# Designing a Minibinder Against Streptomyces Alpha-Amylase

The target is alpha-amylase from Streptomyces, and the binder is a minibinder of 90 residues.

Target sequence: MAVLTTAGAAAAAPAAGEGESAPGCVQYAATWRYTHVTNACDTAYRLTVEYTDGTAVPCRDAQPGATVTFPGYGPGGNGVLRVRLCQPPR

Starting binder sequence: DNSAELEREVQRLINQFARNMEMAMEEIKKKAESKSAKAIADIMKKLAKIDDEFQREIYKAGENGTDPRKVFDKYMKLFLEAFGAFMKSQ

Every structure and every binding outcome described here was computed, not measured.

## Round 1: Glutamine 55 to histidine, tyrosine 59 to glutamate

Both mutations fell on the binder's helix 2, and together they increased predicted affinity over the starting design. Gln55 had rested against the target's Pro71, and His55 did the same. Tyr59 had lain against the target's Arg60, whereas Glu59 formed a salt bridge with it. The opposite charge probably suited Arg60 better than an aromatic ring did, though the histidine's share cannot be separated. The double mutant became the current lead.

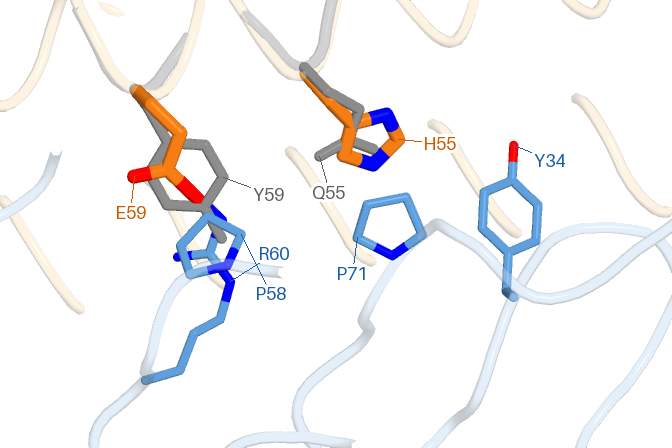
Glutamine 55 to histidine and tyrosine 59 to glutamate, with old side chains gray, new ones orange and the target's Tyr34, Pro58, Arg60 and Pro71 blue. Each close-up shows one of several predicted models, with close polar atoms joined by dashes; a bond that most other predictions lack is treated as absent in the text.

## Round 2: Leucine 47 to glutamate, glutamate 59 to phenylalanine

This pair, also on helix 2, was far inferior to the current lead by the score. Leu47 had sat against the target's Trp32, and Glu59 had held its salt bridge with Arg60. The variant had no reliably modelled position on the target, so its new contacts cannot be read. A likely reason is that one mutation put a charge beside an aromatic surface while the other removed a charge facing an arginine. The lead stayed as it was.

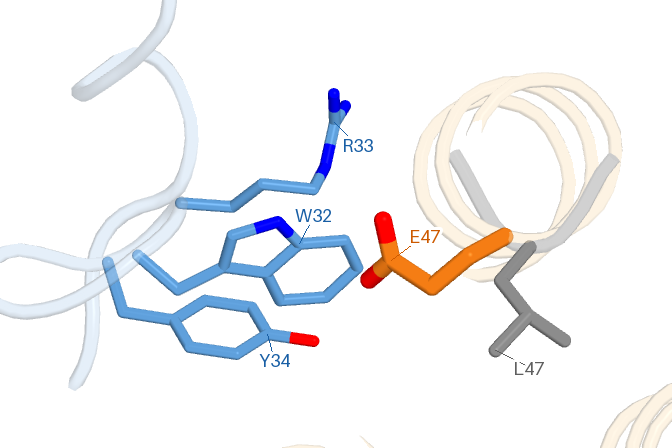
Leucine 47 to glutamate, laid onto the earlier design's pose, near the target's Trp32, Arg33 and Tyr34.

## Round 3: Glutamate 59 to methionine

Made alone, this mutation decreased predicted affinity. Met59 still lay against the target's Arg60, but the salt bridge was gone. Because nothing else changed, the loss belongs to this position: contact without a negative charge seems to have been a poor substitute here. Glu59 was kept in the current lead.

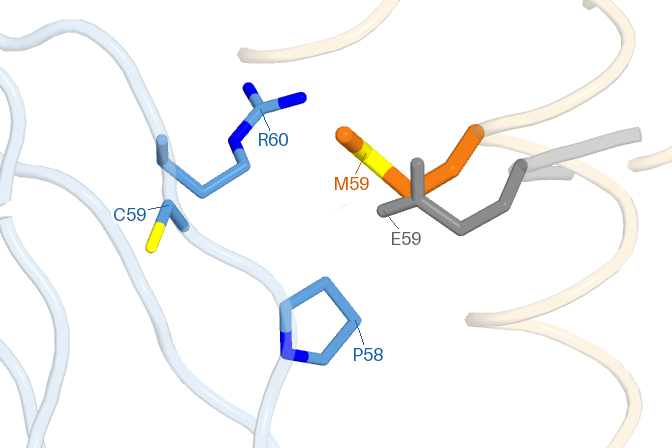
Glutamate 59 to methionine, near the target's Pro58, Cys59 and Arg60.

## Round 4: Glutamine 11 to lysine, glutamate 59 to leucine

The two mutations, one on each helix, were predicted to destabilize the complex severely. Gln11, on helix 1, had made only slight contact with the target's Arg60 and Val68, and Glu59 had paired with Arg60. The variant's pose was too uncertain to show what replaced these contacts. Lysine brought a positive charge near Arg60 just as leucine took a negative one away, so charge repulsion is a plausible cause. The lead did not change.

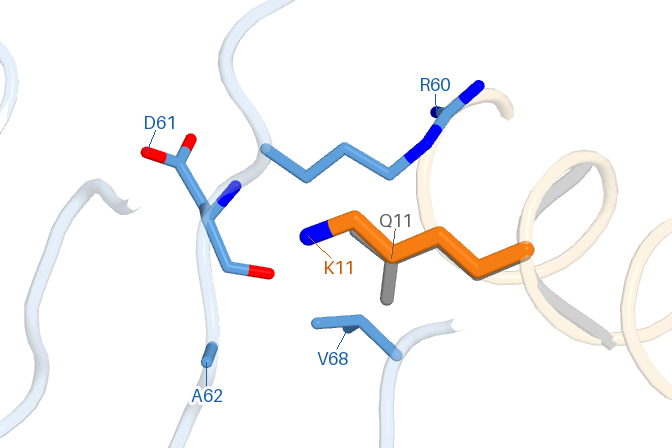
Glutamine 11 to lysine, laid onto the earlier design's pose, near the target's Arg60, Asp61, Ala62 and Val68.

## Round 5: Alanine 48 to glutamine

This single mutation on helix 2 left predicted affinity about the same. Ala48 had rested against the target's Arg33, and Gln48 did too, while the binder's His55 gained contact with the target's Tyr34. The longer, uncharged side chain was apparently tolerated without adding anything that mattered. With no clear gain, alanine stayed in the current lead.

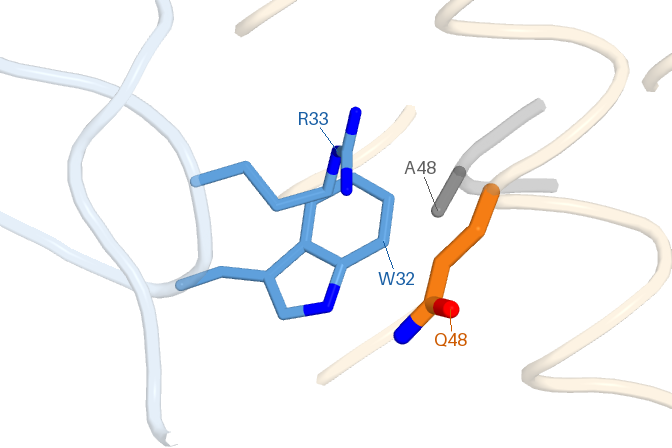
Alanine 48 to glutamine, near the target's Trp32 and Arg33.

## Round 6: Asparagine 15 to histidine, glutamate 59 to tryptophan

The combination was inferior to the current lead by the score. On helix 1, Asn15 had hydrogen-bonded to Thr69 of the target and to the backbone of Thr67; His15 kept only the bond to Thr69. On helix 2, Trp59 lay against Arg60 but could not replace the salt bridge. Fewer polar and charged contacts probably account for the loss, in proportions this pair cannot reveal. The lead was retained.

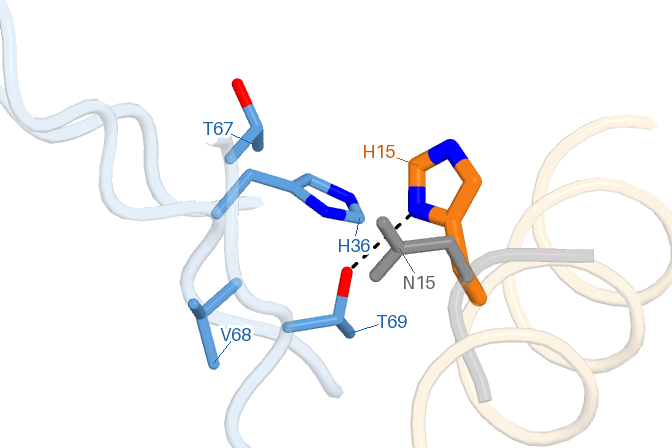
Asparagine 15 to histidine, near the target's His36, Thr67, Val68 and Thr69.

## Round 7: Methionine 44 to valine, aspartate 51 to valine

Predicted affinity decreased sharply with these two helix 2 mutations. Met44 had covered part of the target's Trp32. Asp51 had formed a salt bridge with Arg33 and a hydrogen bond to Tyr34, lying against that tyrosine as well. No dependable pose emerged for the variant. Valine cannot supply aspartate's charge or hydrogen bond, which may explain much of the drop, but the shorter side chain at 44 could also have contributed. Neither mutation was carried forward.

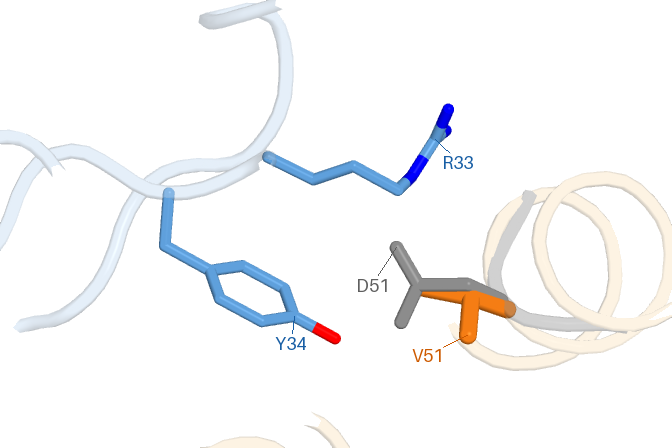
Aspartate 51 to valine, laid onto the earlier design's pose, near the target's Arg33 and Tyr34.

## Round 8: Valine 10 to tryptophan, glutamate 63 to serine

This pair was predicted to destabilize the complex. Neither original residue, Val10 on helix 1 or Glu63 on helix 2, had a lasting contact with the target. Trp10 only grazed Arg60, and Ser63 touched nothing consistently. The contacts do not explain why the result was worse; they show only that a large aromatic side chain gained little there. The current lead stood.

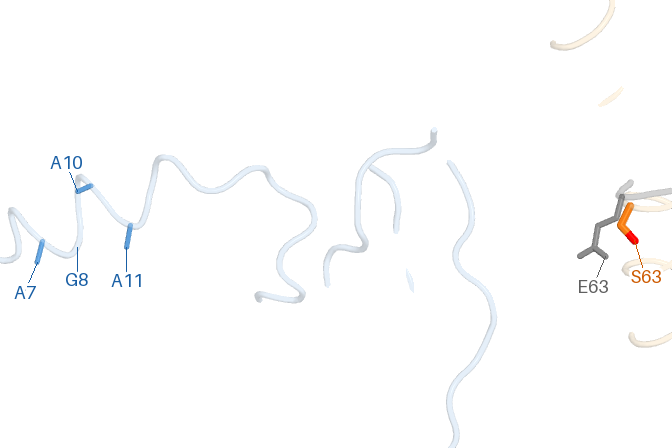
Glutamate 63 to serine, near the target's Ala7, Gly8, Ala10 and Ala11.

## Round 9: Glutamine 11 to serine

On its own, this helix 1 mutation was superior to the current lead by the score. Gln11 had made marginal contact with the target's Arg60 and Val68, and Ser11 made the same marginal contact. The listed contacts therefore give no reason for the gain. What can be said is that a smaller polar side chain was favored at this edge position. Ser11 entered the lead.

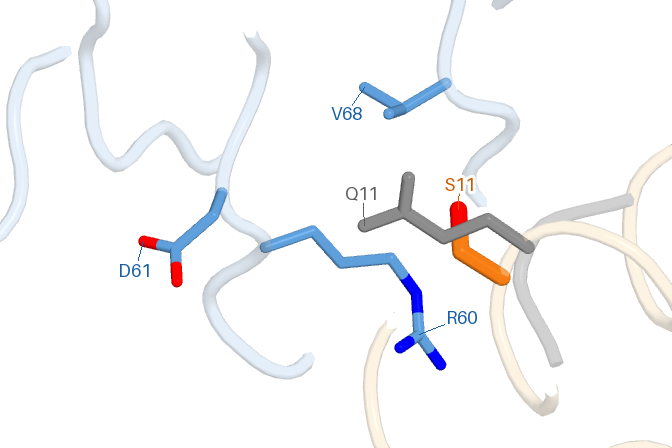
Glutamine 11 to serine, near the target's Arg60, Asp61 and Val68.

## Round 10: Isoleucine 14 to glutamine, aspartate 52 to glutamate

Together these mutations, on helix 1 and helix 2 respectively, brought a large decrease in predicted affinity. Ile14 had rested against the target's Thr69, and Asp52 had formed a salt bridge with Arg33. The variant's placement was not trustworthy enough to compare contacts. Glutamate preserved the charge at 52, so the loss of a hydrophobic side chain at 14 may have mattered, but a length effect at 52 cannot be excluded. The lead was unchanged.

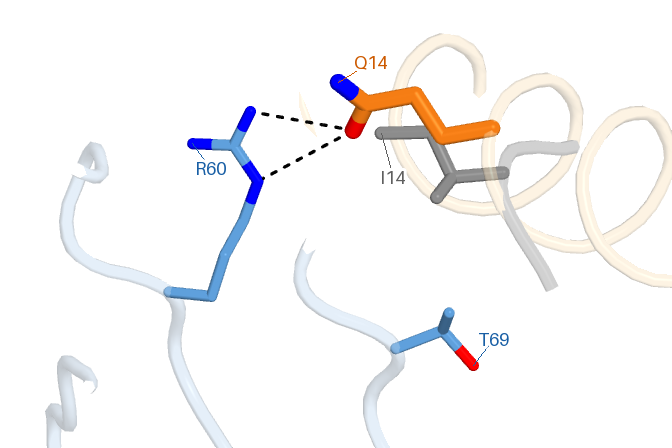
Isoleucine 14 to glutamine, near the target's Arg60 and Thr69.

## Round 11: Glutamate 7 to leucine, asparagine 15 to tyrosine

These helix 1 mutations made the design far inferior by the score. Glu7 had formed a salt bridge with the target's Arg46, despite sitting near the like-charged Asp61; Leu7 had no lasting contact. Asn15 had hydrogen-bonded to Thr69 and to the backbone of Thr67 and Thr69, while Tyr15 merely brushed Thr69. Losing both sets of polar contacts is a reasonable explanation, with neither mutation singled out. Both were dropped.

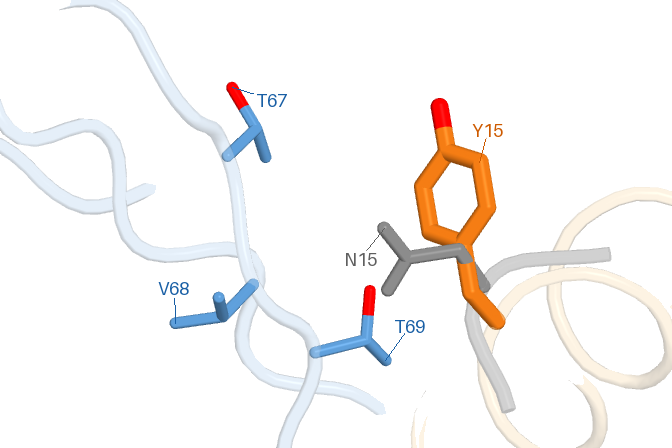
Asparagine 15 to tyrosine, near the target's Thr67, Val68 and Thr69.

## Round 12: Glutamate 7 to tyrosine, histidine 55 to leucine

The pair was predicted to destabilize the complex strongly. Tyr7 lost the salt bridge with the target's Arg46 and found no steady partner, whereas Leu55 still rested against Pro71. Elsewhere, Ile14 lost its contact with Thr69 and Asn15 its hydrogen bonds, although Ala48 newly touched Trp32. The missing charge at 7 may have loosened this end of the interface, but leucine 55 came with it and shares the uncertainty. The current lead remained.

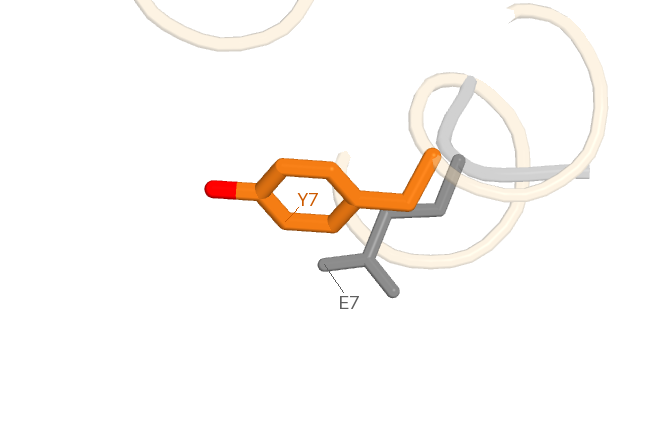
Glutamate 7 to tyrosine, with the old binder laid onto the new pose and no target residue close enough to be drawn.

## Round 13: Asparagine 15 to tyrosine, alanine 18 to threonine

Again on helix 1, this combination led to a far lower predicted affinity. Tyr15 gave up asparagine's hydrogen bonds to the target's Thr67 and Thr69, keeping only a faint touch on Thr69. Thr18 kept alanine's contact with Tyr34 and added one with Thr69. The extra contact evidently did not compensate; the lost hydrogen bonds are the likelier cause, though threonine's bulk might also have hurt. Neither mutation advanced.

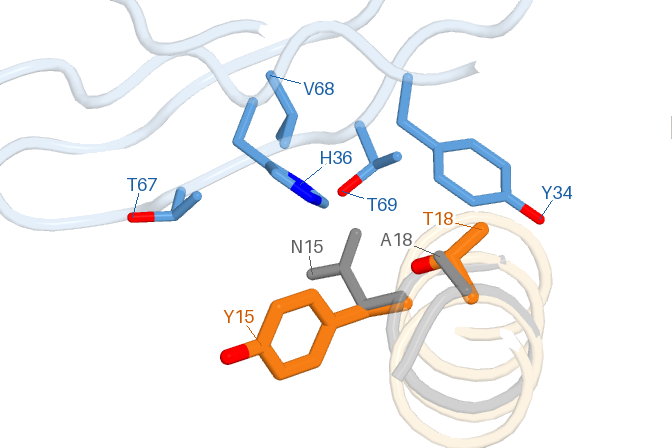
Asparagine 15 to tyrosine and alanine 18 to threonine, near the target's Tyr34, His36, Thr67, Val68 and Thr69.

## Round 14: Histidine 55 to asparagine, glutamate 59 to methionine

By the score, this helix 2 pair was far inferior to the current lead. His55 had sat against the target's Pro71, and Glu59 had touched Pro58 while bridging to Arg60. The variant's contacts could not be assigned with confidence. Removing the charge at 59 probably hurt, as it did when methionine was tried there alone; asparagine's contribution remains unknown. The lead kept both of its residues.

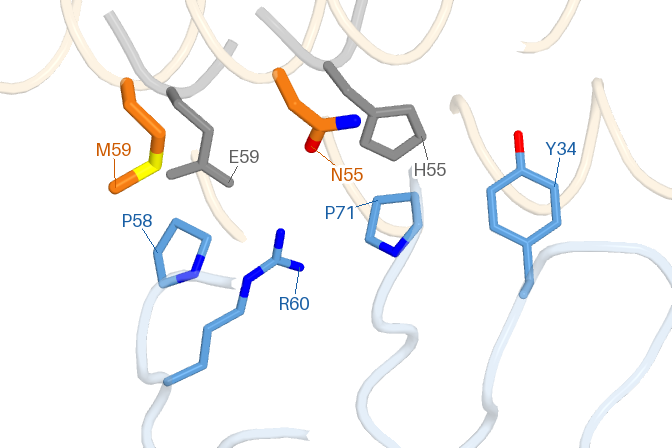
Histidine 55 to asparagine and glutamate 59 to methionine, near the target's Tyr34, Pro58, Arg60 and Pro71.

## Round 15: Glutamate 7 to isoleucine, methionine 25 to arginine

Predicted affinity fell steeply with these helix 1 mutations. Glu7 had bridged to the target's Arg46, and Met25 had lain against Trp32. No firm pose was available for the variant. Isoleucine could not supply the negative charge, and arginine put a positive charge where a hydrophobic side chain had been; either change, or both, could underlie the loss. The current lead was left intact.

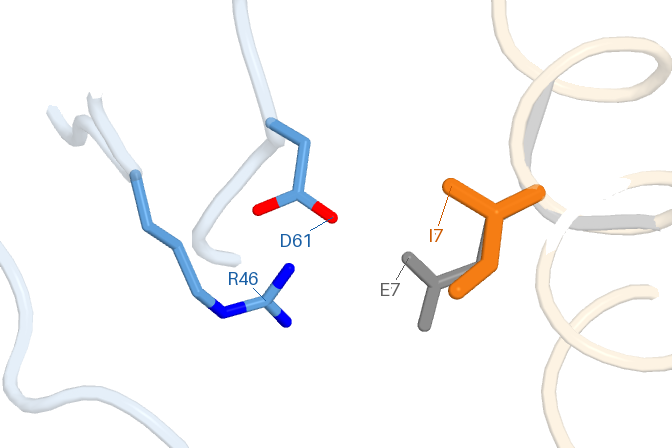
Glutamate 7 to isoleucine, laid onto the earlier design's pose, near the target's Arg46 and Asp61.

## Round 16: Phenylalanine 17 to leucine, methionine 25 to valine

This helix 1 pair was predicted to stabilize the complex relative to the current lead. Residue 17 had no lasting target contact before or after. Val25 rested against the target's Trp32, as Met25 had. The contacts do not account for the gain, nor do they show which mutation produced it, but a smaller hydrophobic side chain at 25 was at least compatible with it. Both became part of the lead.

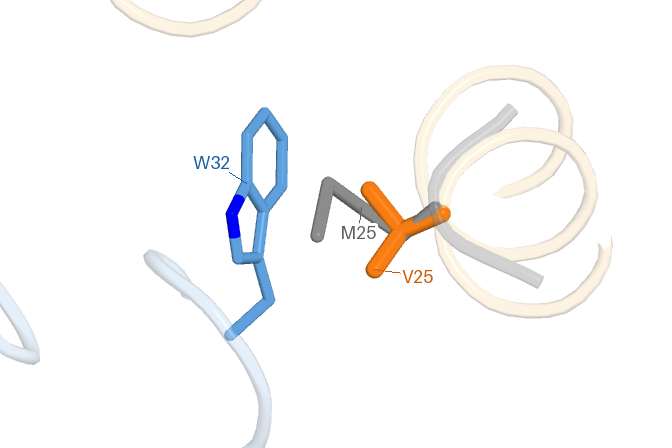
Methionine 25 to valine, near the target's Trp32.

## Round 17: Glutamate 9 to lysine, glycine 62 to leucine

Predicted affinity increased with this pair, one mutation on each helix. Residue 9 had no steady contact with the target as glutamate or as lysine. Gly62 had none either, but Leu62 lightly touched Arg60, and the binder's Glu7 also came to rest against that arginine. Added contact around Arg60 may have helped, though the two mutations cannot be judged separately. Both were carried into the lead.

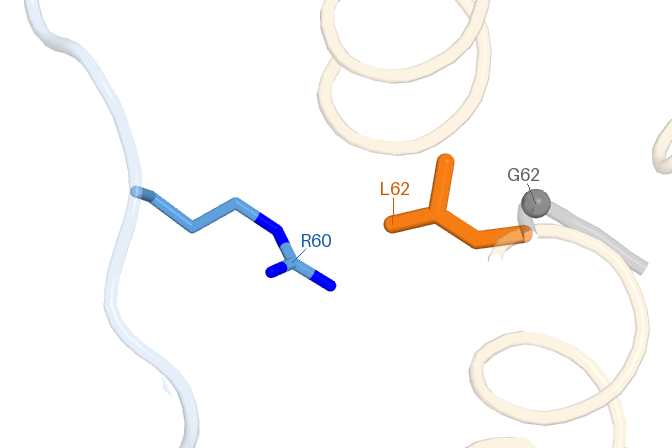
Glycine 62 to leucine, near the target's Arg60.

## The final design

The lead after Round 17 was the best design overall, with a predicted affinity far above that of the starting design. It carried seven mutations: serine 11, leucine 17, valine 25, histidine 55, glutamate 59, lysine 9 and leucine 62.

Final binder sequence: DNSAELERKVSRLINQLARNMEMAVEEIKKKAESKSAKAIADIMKKLAKIDDEFHREIEKALENGTDPRKVFDKYMKLFLEAFGAFMKSQ

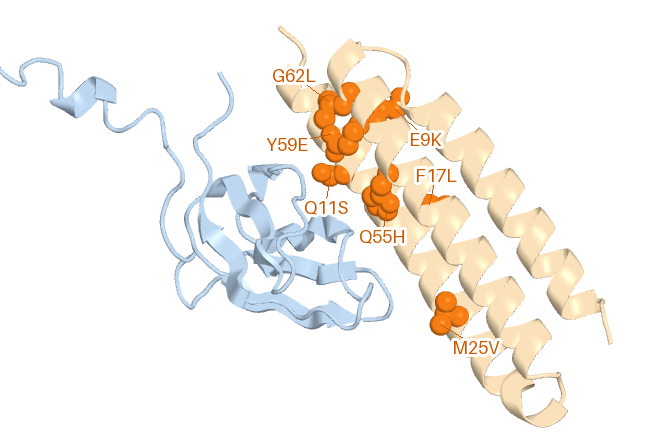
The whole final complex, with the target pale blue, the binder pale orange and the side chains that differ from the start shown as orange spheres.

## What this target wants from a binder

The predictions favored negative charge opposite the target's arginines. Position 59 gave the clearest lesson: glutamate bridged to Arg60, methionine alone was worse, and every other uncharged replacement tried there lost within a pair. Glutamate at 7, facing Arg46, and aspartates at 51 and 52, facing Arg33, fit the same pattern, but their replacements were tested only in combination.

Around Trp32 and Tyr34, the modelled interface used hydrophobic side chains at 18, 21, 25, 44 and 47. Valine was acceptable at 25, while charged residues at 25 and 47 appeared only in losing pairs. Position 48 tolerated either alanine or glutamine.

Near Thr67 and Thr69, asparagine at 15 was favored for its hydrogen bonds; histidine and tyrosine kept fewer, again in pairs. Isoleucine at 14 and histidine at 55 completed the contacts with Thr69 and Pro71, and serine was preferred to glutamine at 11.

The predictions therefore advise against trading a charge or hydrogen bond for mere surface contact, and against placing positive charge near Arg60. Met21 and Glu22 also touched the target but were never varied, so their importance remains untested even computationally.